The starting design was a 126-residue nanobody directed at a monooxygenase from Actinomycetes.

Target sequence: MWAVIGVWDIDADAIEPLRDQLTLMASSKIGLPGFVHGTWTRDGHMIQVYADEADARRYHQAMIDQGAVEPPGVRNVVWAVAEVGAESDASGWTDRAGQHHPPTTSPEPPG

Starting design: QVQLQESGGGLVAAGGSLRLSCAASGNLFPGMLVGWYRQAPGKERELVASIVGIDLTDYADSVKGRFTISRDNAKNTVYLAMASLKPEDTAVYYCAAVLVLPFARSSMRGYPYKYWGQGTQVTVSS

A model of the two together, with the target as the first chain:
Amino acid sequence: MWAVIGVWDIDADAIEPLRDQLTLMASSKIGLPGFVHGTWTRDGHMIQVYADEADARRYHQAMIDQGAVEPPGVRNVVWAVAEVGAESDASGWTDRAGQHHPPTTSPEPPG
Amino acid sequence: QVQLQESGGGLVAAGGSLRLSCAASGNLFPGMLVGWYRQAPGKERELVASIVGIDLTDYADSVKGRFTISRDNAKNTVYLAMASLKPEDTAVYYCAAVLVLPFARSSMRGYPYKYWGQGTQVTVSS
Repeated sequence: MWAVIGVWDIDADAIEPLRDQLTLMASSKIGLPGFVHGTWTRDGHMIQVYADEADARRYHQAMIDQGAVEPPGVRNVVWAVAEVGAESDASGWTDRAGQHHPPTTSPEPPG
Repeated sequence: QVQLQESGGGLVAAGGSLRLSCAASGNLFPGMLVGWYRQAPGKERELVASIVGIDLTDYADSVKGRFTISRDNAKNTVYLAMASLKPEDTAVYYCAAVLVLPFARSSMRGYPYKYWGQGTQVTVSS
């Protein structure tokens, strides 16, 4: 899996108006080829995970090509593609190959 | 780069129906915000309907209950089903699309669409 990572520096008074747009941003990604999941923080961070490198790089480049205009009080700090090393949630964790590992009762510490 | 092509316009009697199609090029079209605009002679272009994601839709008040926007991602196409057509629906209809910006401050109705089709004429006779 491959991630597209966005980090913005957002003025405190710009955050509240952006909150209403987070649902639009999140829902718009569901139809994208290879989209797996995404998270958008209210204070300017984003990660979107794609099934393979080509899908992540296509989205990353398309936003550059479209020429997104930053609104007042918003400055891009990071716009990058990176390979996912691992993921976890409350149901377990997912390794680099996409295999899910459910929670265990007490894993023995590595020796 | 996305190219959009409208079809399905024509002449129809009042009370009739038409379905407009917007066929798109590009792998990212399924994830785009897509809107139908119309422009009647001497009037400003207005948003008629829009769709993003699976089923998040918005409609102009003048067409609610008569028009339905839908998408078929397997065909890379968005449709506008128009029913109970009135002479005031006469216009050139345009398809528009954009990838949603990471931190857009615009609502769906004022969204800055990037890609536009050539338009298709709909004429509703009284």

All structures and binding effects described here were computed, and none was measured.

The nanobody sat on the target mainly through CDR3. Its Phe103 occupied a largely hydrophobic pocket formed by target Trp8, Ile10, Leu18, Gly44 and Val74. Binder Val100 lay against the target helix bearing Leu24, Met25 and Ser28, and binder Leu99 against the one bearing Ala62, Met63 and Gln66. CDR1 and CDR2 added contacts around target Ser28 to Leu32. Each variant was made from, and compared with, the best nanobody up to that point, called the reference.

## Phe103→Met

Binder Phe103 filled the pocket beside target Trp8. The methionine variant looked like neither a better nor a worse predicted binder than the reference and was set aside. Met103 kept the pocket contacts except target Ile10, while binder Ser106 and Met108 lost theirs with target Gln21 and Leu24. A flexible hydrophobic chain could apparently stand in for the ring.

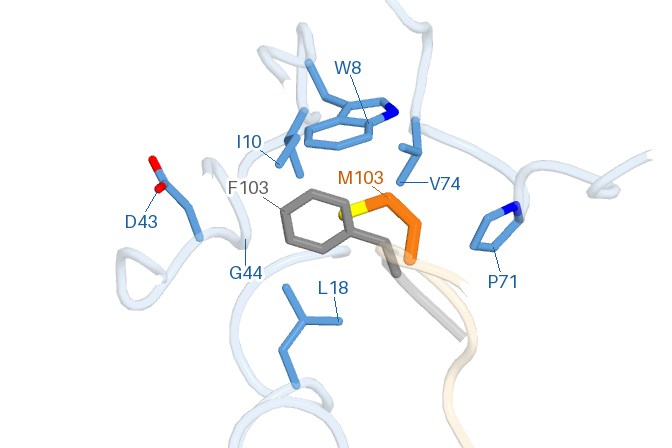
Phe103→Met, with the old side chain in gray, the new one in orange, and target residues including Trp8, Ile10 and Leu18 in blue. Dashes in these pictures mark polar contacts in a single prediction; only those that persist from model to model count as bonds in the text.

## Gly31→Phe and Ser106→Asn

Binder Gly31 grazed target Ser28 and Leu32, and binder Ser106 made a backbone hydrogen bond to target Gln21. With these mutations the predicted interaction was undermined, and neither was kept. The variant could not be placed reliably on the target. A ring may have been too bulky at position 31, but its effect was not isolated.

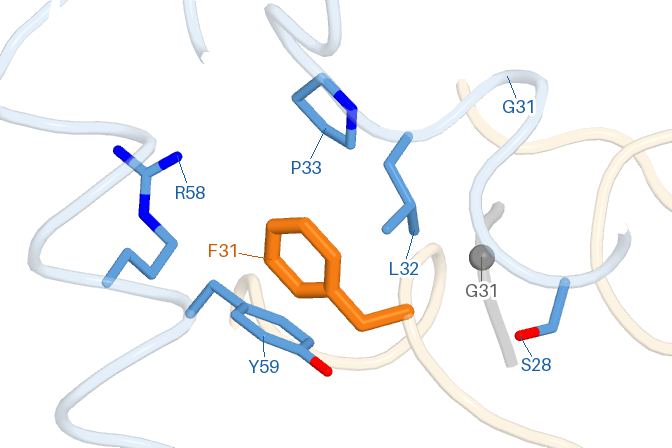
Gly31→Phe, with target Ser28, Leu32, Arg58 and Tyr59.

## Leu28→Val and Phe103→Ile

Binder Leu28 rested on target Leu32 and Arg58, and binder Phe103 sat in the pocket. Predicted binding held steady, so the reference stood. Val28 exchanged target Arg58 for Ala62, and Ile103 exchanged target Ile10 for Pro71. The pocket again seemed to accept a nonaromatic hydrophobic residue.

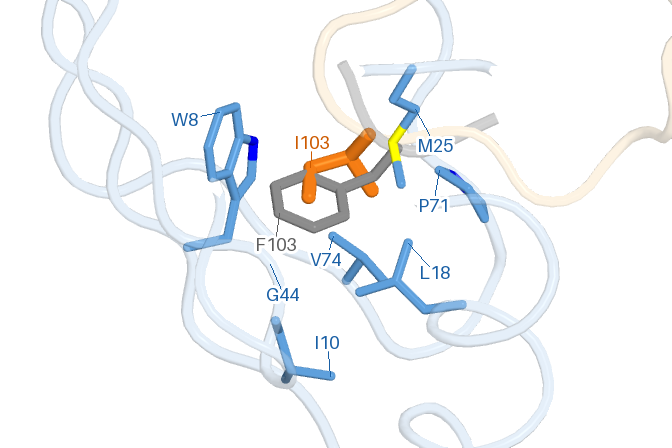
Phe103→Ile, with target Trp8, Ile10, Leu18, Pro71 and Val74.

## Gly53→Gln

Gly53, in CDR2, lay in light contact with target Ser27 and Ser28. The variant was predicted to bind about as well as the reference and was not retained. Gln53 leaned on target Ser27 and hydrogen-bonded to its backbone, but other contacts shifted, and binder Ile54 left target Ile30. Gains and losses may have cancelled.

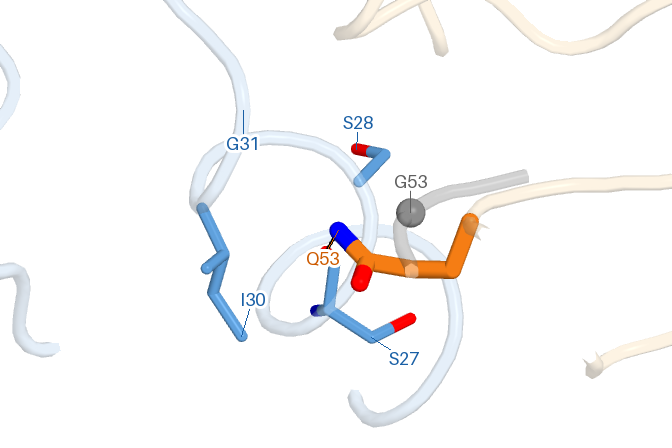
Gly53→Gln, with target Ser27, Ser28, Ile30 and Gly31.

## Gly31→Ser and Gly53→Ser

Both binder glycines skimmed the target near Ser28. The paired serines weakened the predicted interaction and were dropped. No dependable model of the complex emerged to explain why. Since position 53 had accepted the larger glutamine, position 31 was the likelier cause.

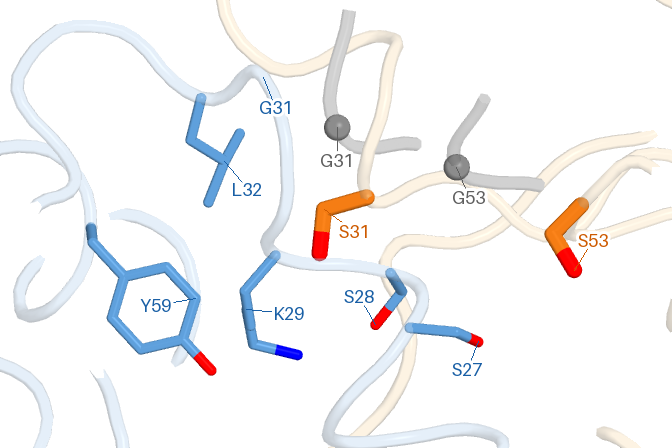
Gly31→Ser and Gly53→Ser, with target Ser27, Ser28, Leu32 and Tyr59.

## Ile54→Lys and Leu101→Pro

Binder Ile54 touched target Ile30, and binder Leu101 touched target Ala68. Computed binding stayed level, leaving the reference in place. Lys54 found no stable partner, while Pro101 still met target Ala68. The hydrophobic contact at position 54 therefore seemed dispensable, at least in this pairing.

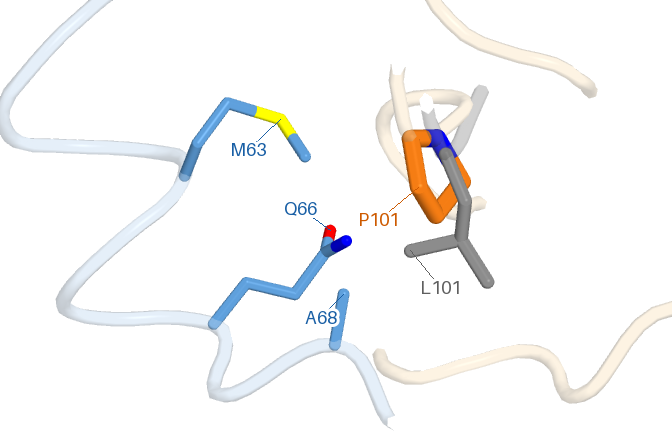
Leu101→Pro, with target Met63, Gln66 and Ala68.

## Leu101→Tyr

Binder Leu101, which rested on target Ala68, was next changed alone. The tyrosine variant looked like a better predicted binder and became the reference. Tyr101 lay against target Gln66 and Val69, and binder Asn27 gained a contact with target Arg58. A broad ring with a polar tip probably suited this partly polar junction of helix and loop better than leucine did.

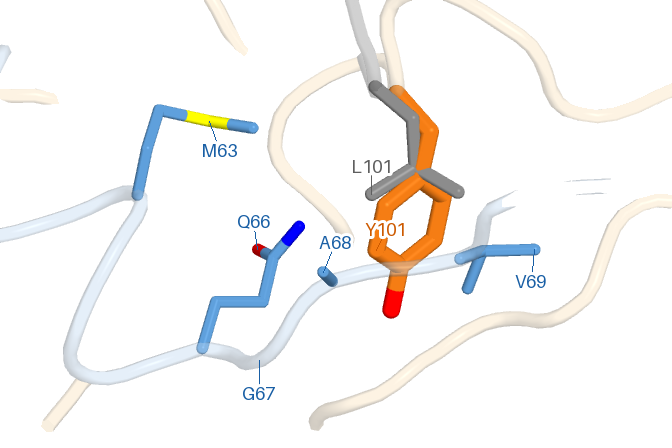
Leu101→Tyr, with target Gln66, Ala68 and Val69.

## Arg105→Thr

Binder Arg105 lay along target Pro71. The mutation left the predicted strength of the interaction undisturbed and was not carried forward. Thr105 only brushed target Gln21 and Leu24, suggesting that neither the arginine's reach nor its charge contributed much.

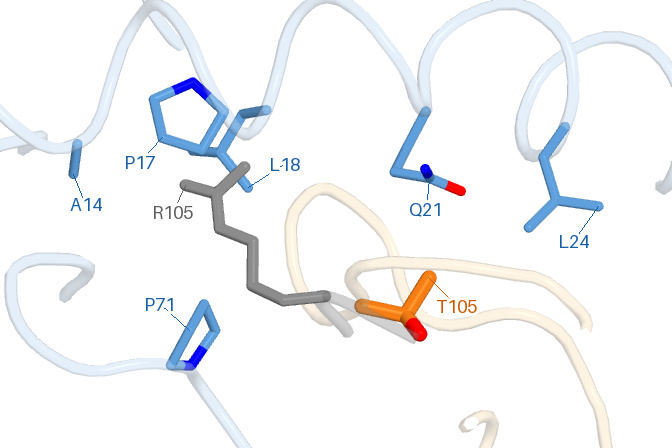
Arg105→Thr, with target Pro17, Gln21, Leu24 and Pro71.

## Val100→Trp and Tyr111→Phe

Binder Val100 nestled against target Leu24, Met25 and Ser28, and binder Tyr111 also touched that leucine. Predicted binding deteriorated sharply, and the pair was discarded. Trp100 made a backbone hydrogen bond to target Lys29 but lost Ser28, Phe111 had no lasting contact, and binder Tyr101 came away from target Gln66. The large indole may have displaced the loop, although the missing hydroxyl at position 111 could also have mattered.

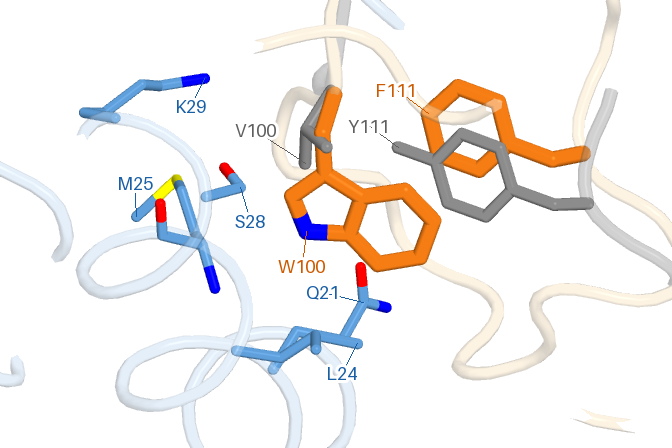
Val100→Trp and Tyr111→Phe, with target Leu24, Met25, Ser28 and Lys29.

## Tyr111→Leu

Binder Tyr111 leaned on target Leu24. The leucine variant looked like a worse predicted binder than the reference and was dropped. Leu111 scarcely reached that residue, and binder Phe103 lost a contact with target Pro71. The tyrosine may have helped support the conformation of CDR3.

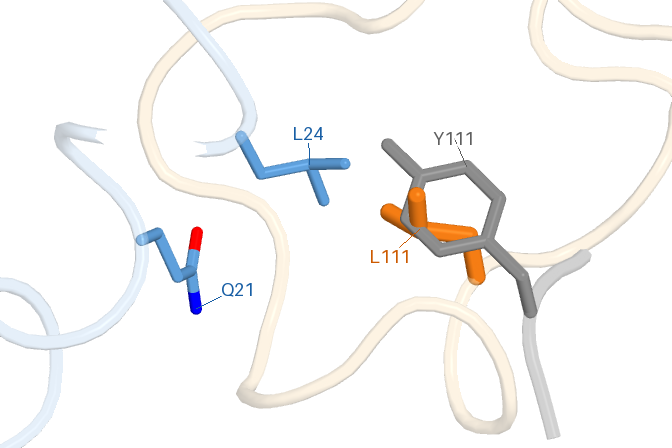
Tyr111→Leu, with target Gln21 and Leu24.

## Val98→Phe

Binder Val98 made only glancing contact with target Gln66. This single mutation severely undermined the predicted interaction, so valine stayed. The variant's placement was too uncertain for contacts to explain the loss. One possibility was that the base of CDR3 had no room for a ring.

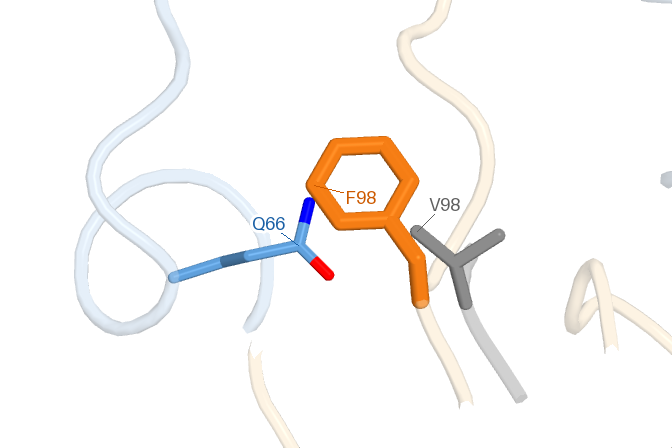
Val98→Phe, with target Gln66.

## Leu28→Lys and Tyr101→Arg

Binder Leu28 touched target Leu32 and Arg58, and binder Tyr101 touched target Gln66 and Val69. Modelled binding declined, and the reference was retained. Lys28 merely grazed target Arg58, and binder Asn27, Pro30 and Val52 lost contacts, though binder Phe29 gained some. Arg101 met target Met63 and Ala68 and hydrogen-bonded to the Val69 backbone. A positive charge near target Arg58, the loss of the ring at position 101, or both could have been responsible.

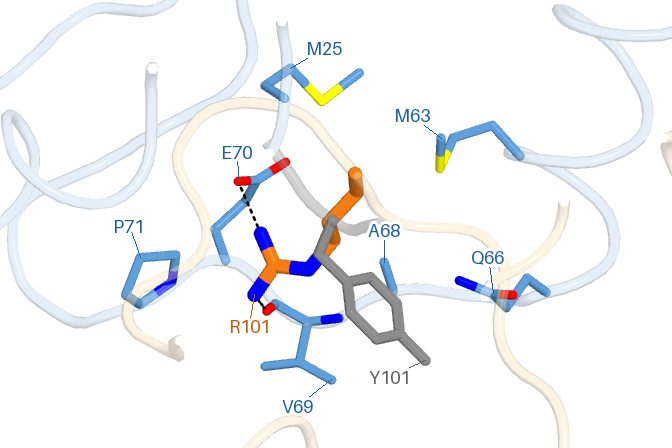
Tyr101→Arg, with target Met63, Gln66, Ala68 and Val69.

## Pro30→Gly and Phe103→Tyr

Binder Pro30 rested on target Gly31, while binder Phe103 contacted the pocket and target Pro71. The variant looked like a better binder in the predictions, and both mutations entered the reference.

Tyr103 kept target Trp8, Ile10, Leu18 and Gly44, traded Pro71 and Val74 for Leu22, Trp40 and Thr41, and hydrogen-bonded to the target backbone at Thr41 and His45. Binder Tyr101 shifted from target Gln66 to hydrogen bonds with Trp8 and Glu70, while Gly30 hardly touched the target. A hydroxyl satisfying backbone groups within the pocket was the likeliest explanation, but greater freedom in CDR1 could not be excluded.

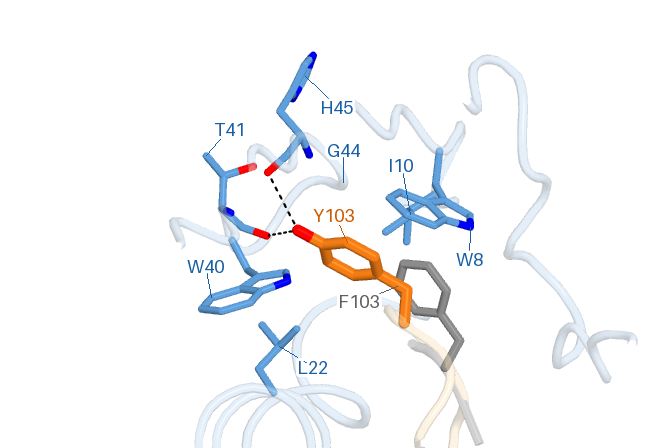
Phe103→Tyr, with target Trp8, Leu22, Trp40, Thr41 and His45.

## Ala104→Gly

Binder Ala104 sat loosely among target Leu18, Gln21, Val69 and Pro71. Removing its methyl group left predicted binding essentially unchanged, and alanine was kept. Gly104 had the same faint contacts, so the methyl probably added little. Binder Tyr101 lost its hydrogen bond to target Trp8, and binder Arg105 left target Pro71, without evident cost.

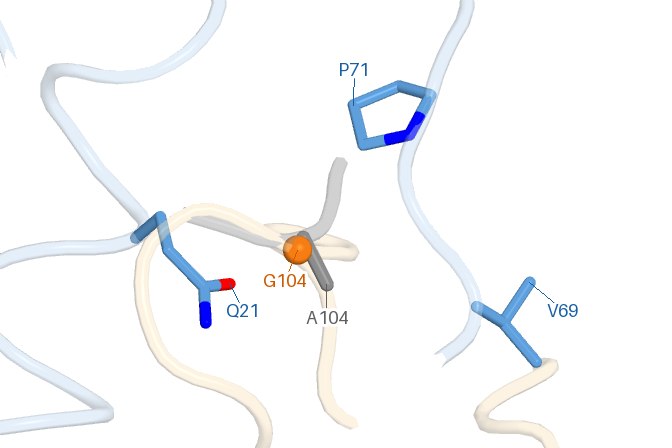
Ala104→Gly, with target Gln21, Val69 and Pro71.

## Val100→Pro and Ser107→Asp

In the reference, binder Val100 touched target Met25 and Ser28 and made a backbone hydrogen bond to Lys29, while binder Ser107 just reached target Leu24. Predicted binding improved, and this variant became the reference.

Pro100 gave up that hydrogen bond but added target Leu24, whereas Asp107 had no consistent partner. Binder Tyr101 left target Trp8 and Glu70 to hydrogen-bond with Gln66, against which binder Val98 now also settled. Proline may have stiffened the loop in a shape that fitted the helix, though neither mutation was tested alone.

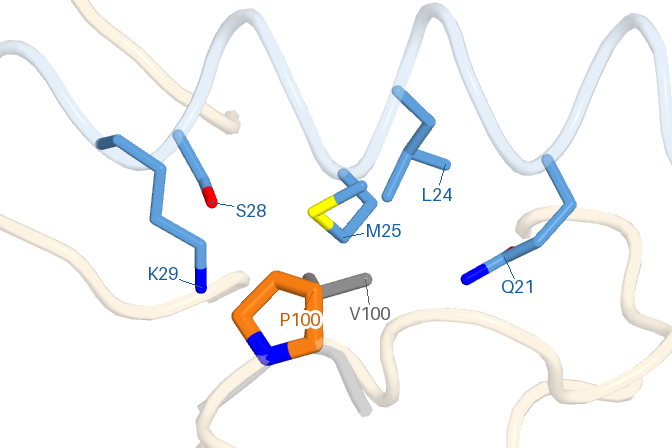
Val100→Pro, with target Leu24, Met25, Ser28 and Lys29.

## Gly31→Leu

Binder Gly31 lightly touched target Ser28, Gly31 and Leu32. The leucine variant looked like a far worse predicted binder and was rejected. Leu31 contacted target Leu32, but binder Asn27, Leu28 and Pro100 lost target Pro33, Leu32 and Ser28, respectively. The side chain probably wedged the surfaces apart, consistent with the earlier variants carrying phenylalanine or serine there.

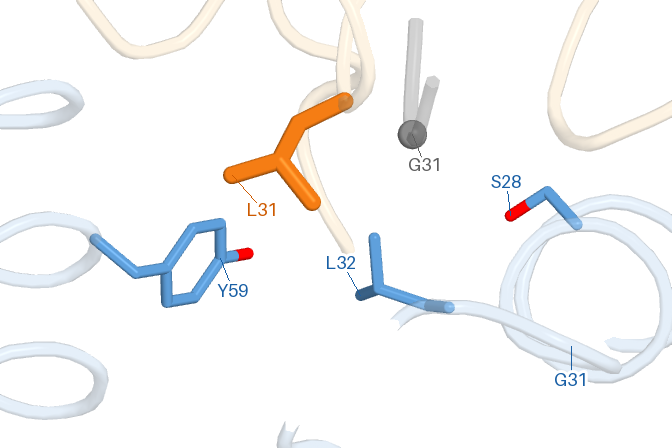
Gly31→Leu in the binder, with target Ser28, Gly31, Leu32 and Tyr59.

## The resulting design

The best design carried Pro30→Gly, Val100→Pro, Leu101→Tyr, Phe103→Tyr and Ser107→Asp. It was predicted to bind far better than the starting design, with moderate confidence in the modelled interface.

Final sequence: QVQLQESGGGLVAAGGSLRLSCAASGNLFGGMLVGWYRQAPGKERELVASIVGIDLTDYADSVKGRFTISRDNAKNTVYLAMASLKPEDTAVYYCAAVLPYPYARSDMRGYPYKYWGQGTQVTVSS

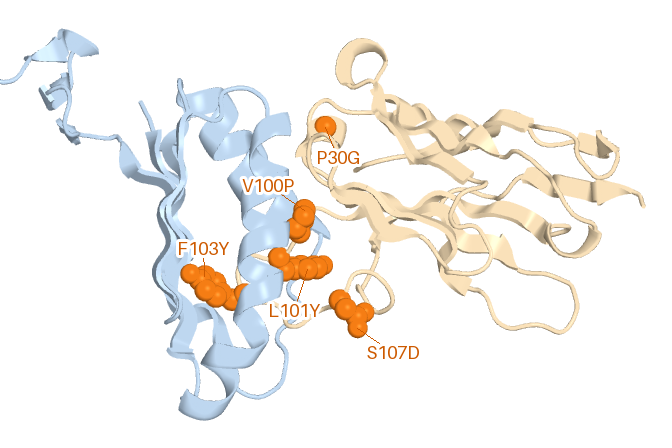
The whole final complex, with the target in pale blue, the binder in pale orange, and side chains that differ from the start as orange spheres.

## What the predictions favored

Binder positions 99 to 103 formed the core of the interface. The predictions favored tyrosine at 103, where it combined hydrophobic packing with hydrogen bonds to the target backbone at Thr41 and His45; variants with methionine or isoleucine only matched phenylalanine. Tyrosine at 101, beside target Gln66 and Val69, was the only gain traced to a single mutation. Position 100 appeared to suit a compact hydrophobic residue such as proline. The evidence for Tyr103 and Pro100 remained tied to their companion mutations, Pro30→Gly and Ser107→Asp. Binder Leu99, on target Ala62 and Met63, and binder Pro102, on target Trp8 and Met46, supplied further nonpolar packing but were never varied.

Around that core, the predictions favored keeping binder Gly31, Val98 and Tyr111, while positions 53, 54, 104 and 105 tolerated the replacements tried. They argued against adding a side chain at 31 or a ring at 98 and, less conclusively, against tryptophan at 100 or positive charges at 28 and 101. Light contact with the target was no guarantee of room to grow: the largest predicted losses all came in variants that put a bulky side chain in place of a small one.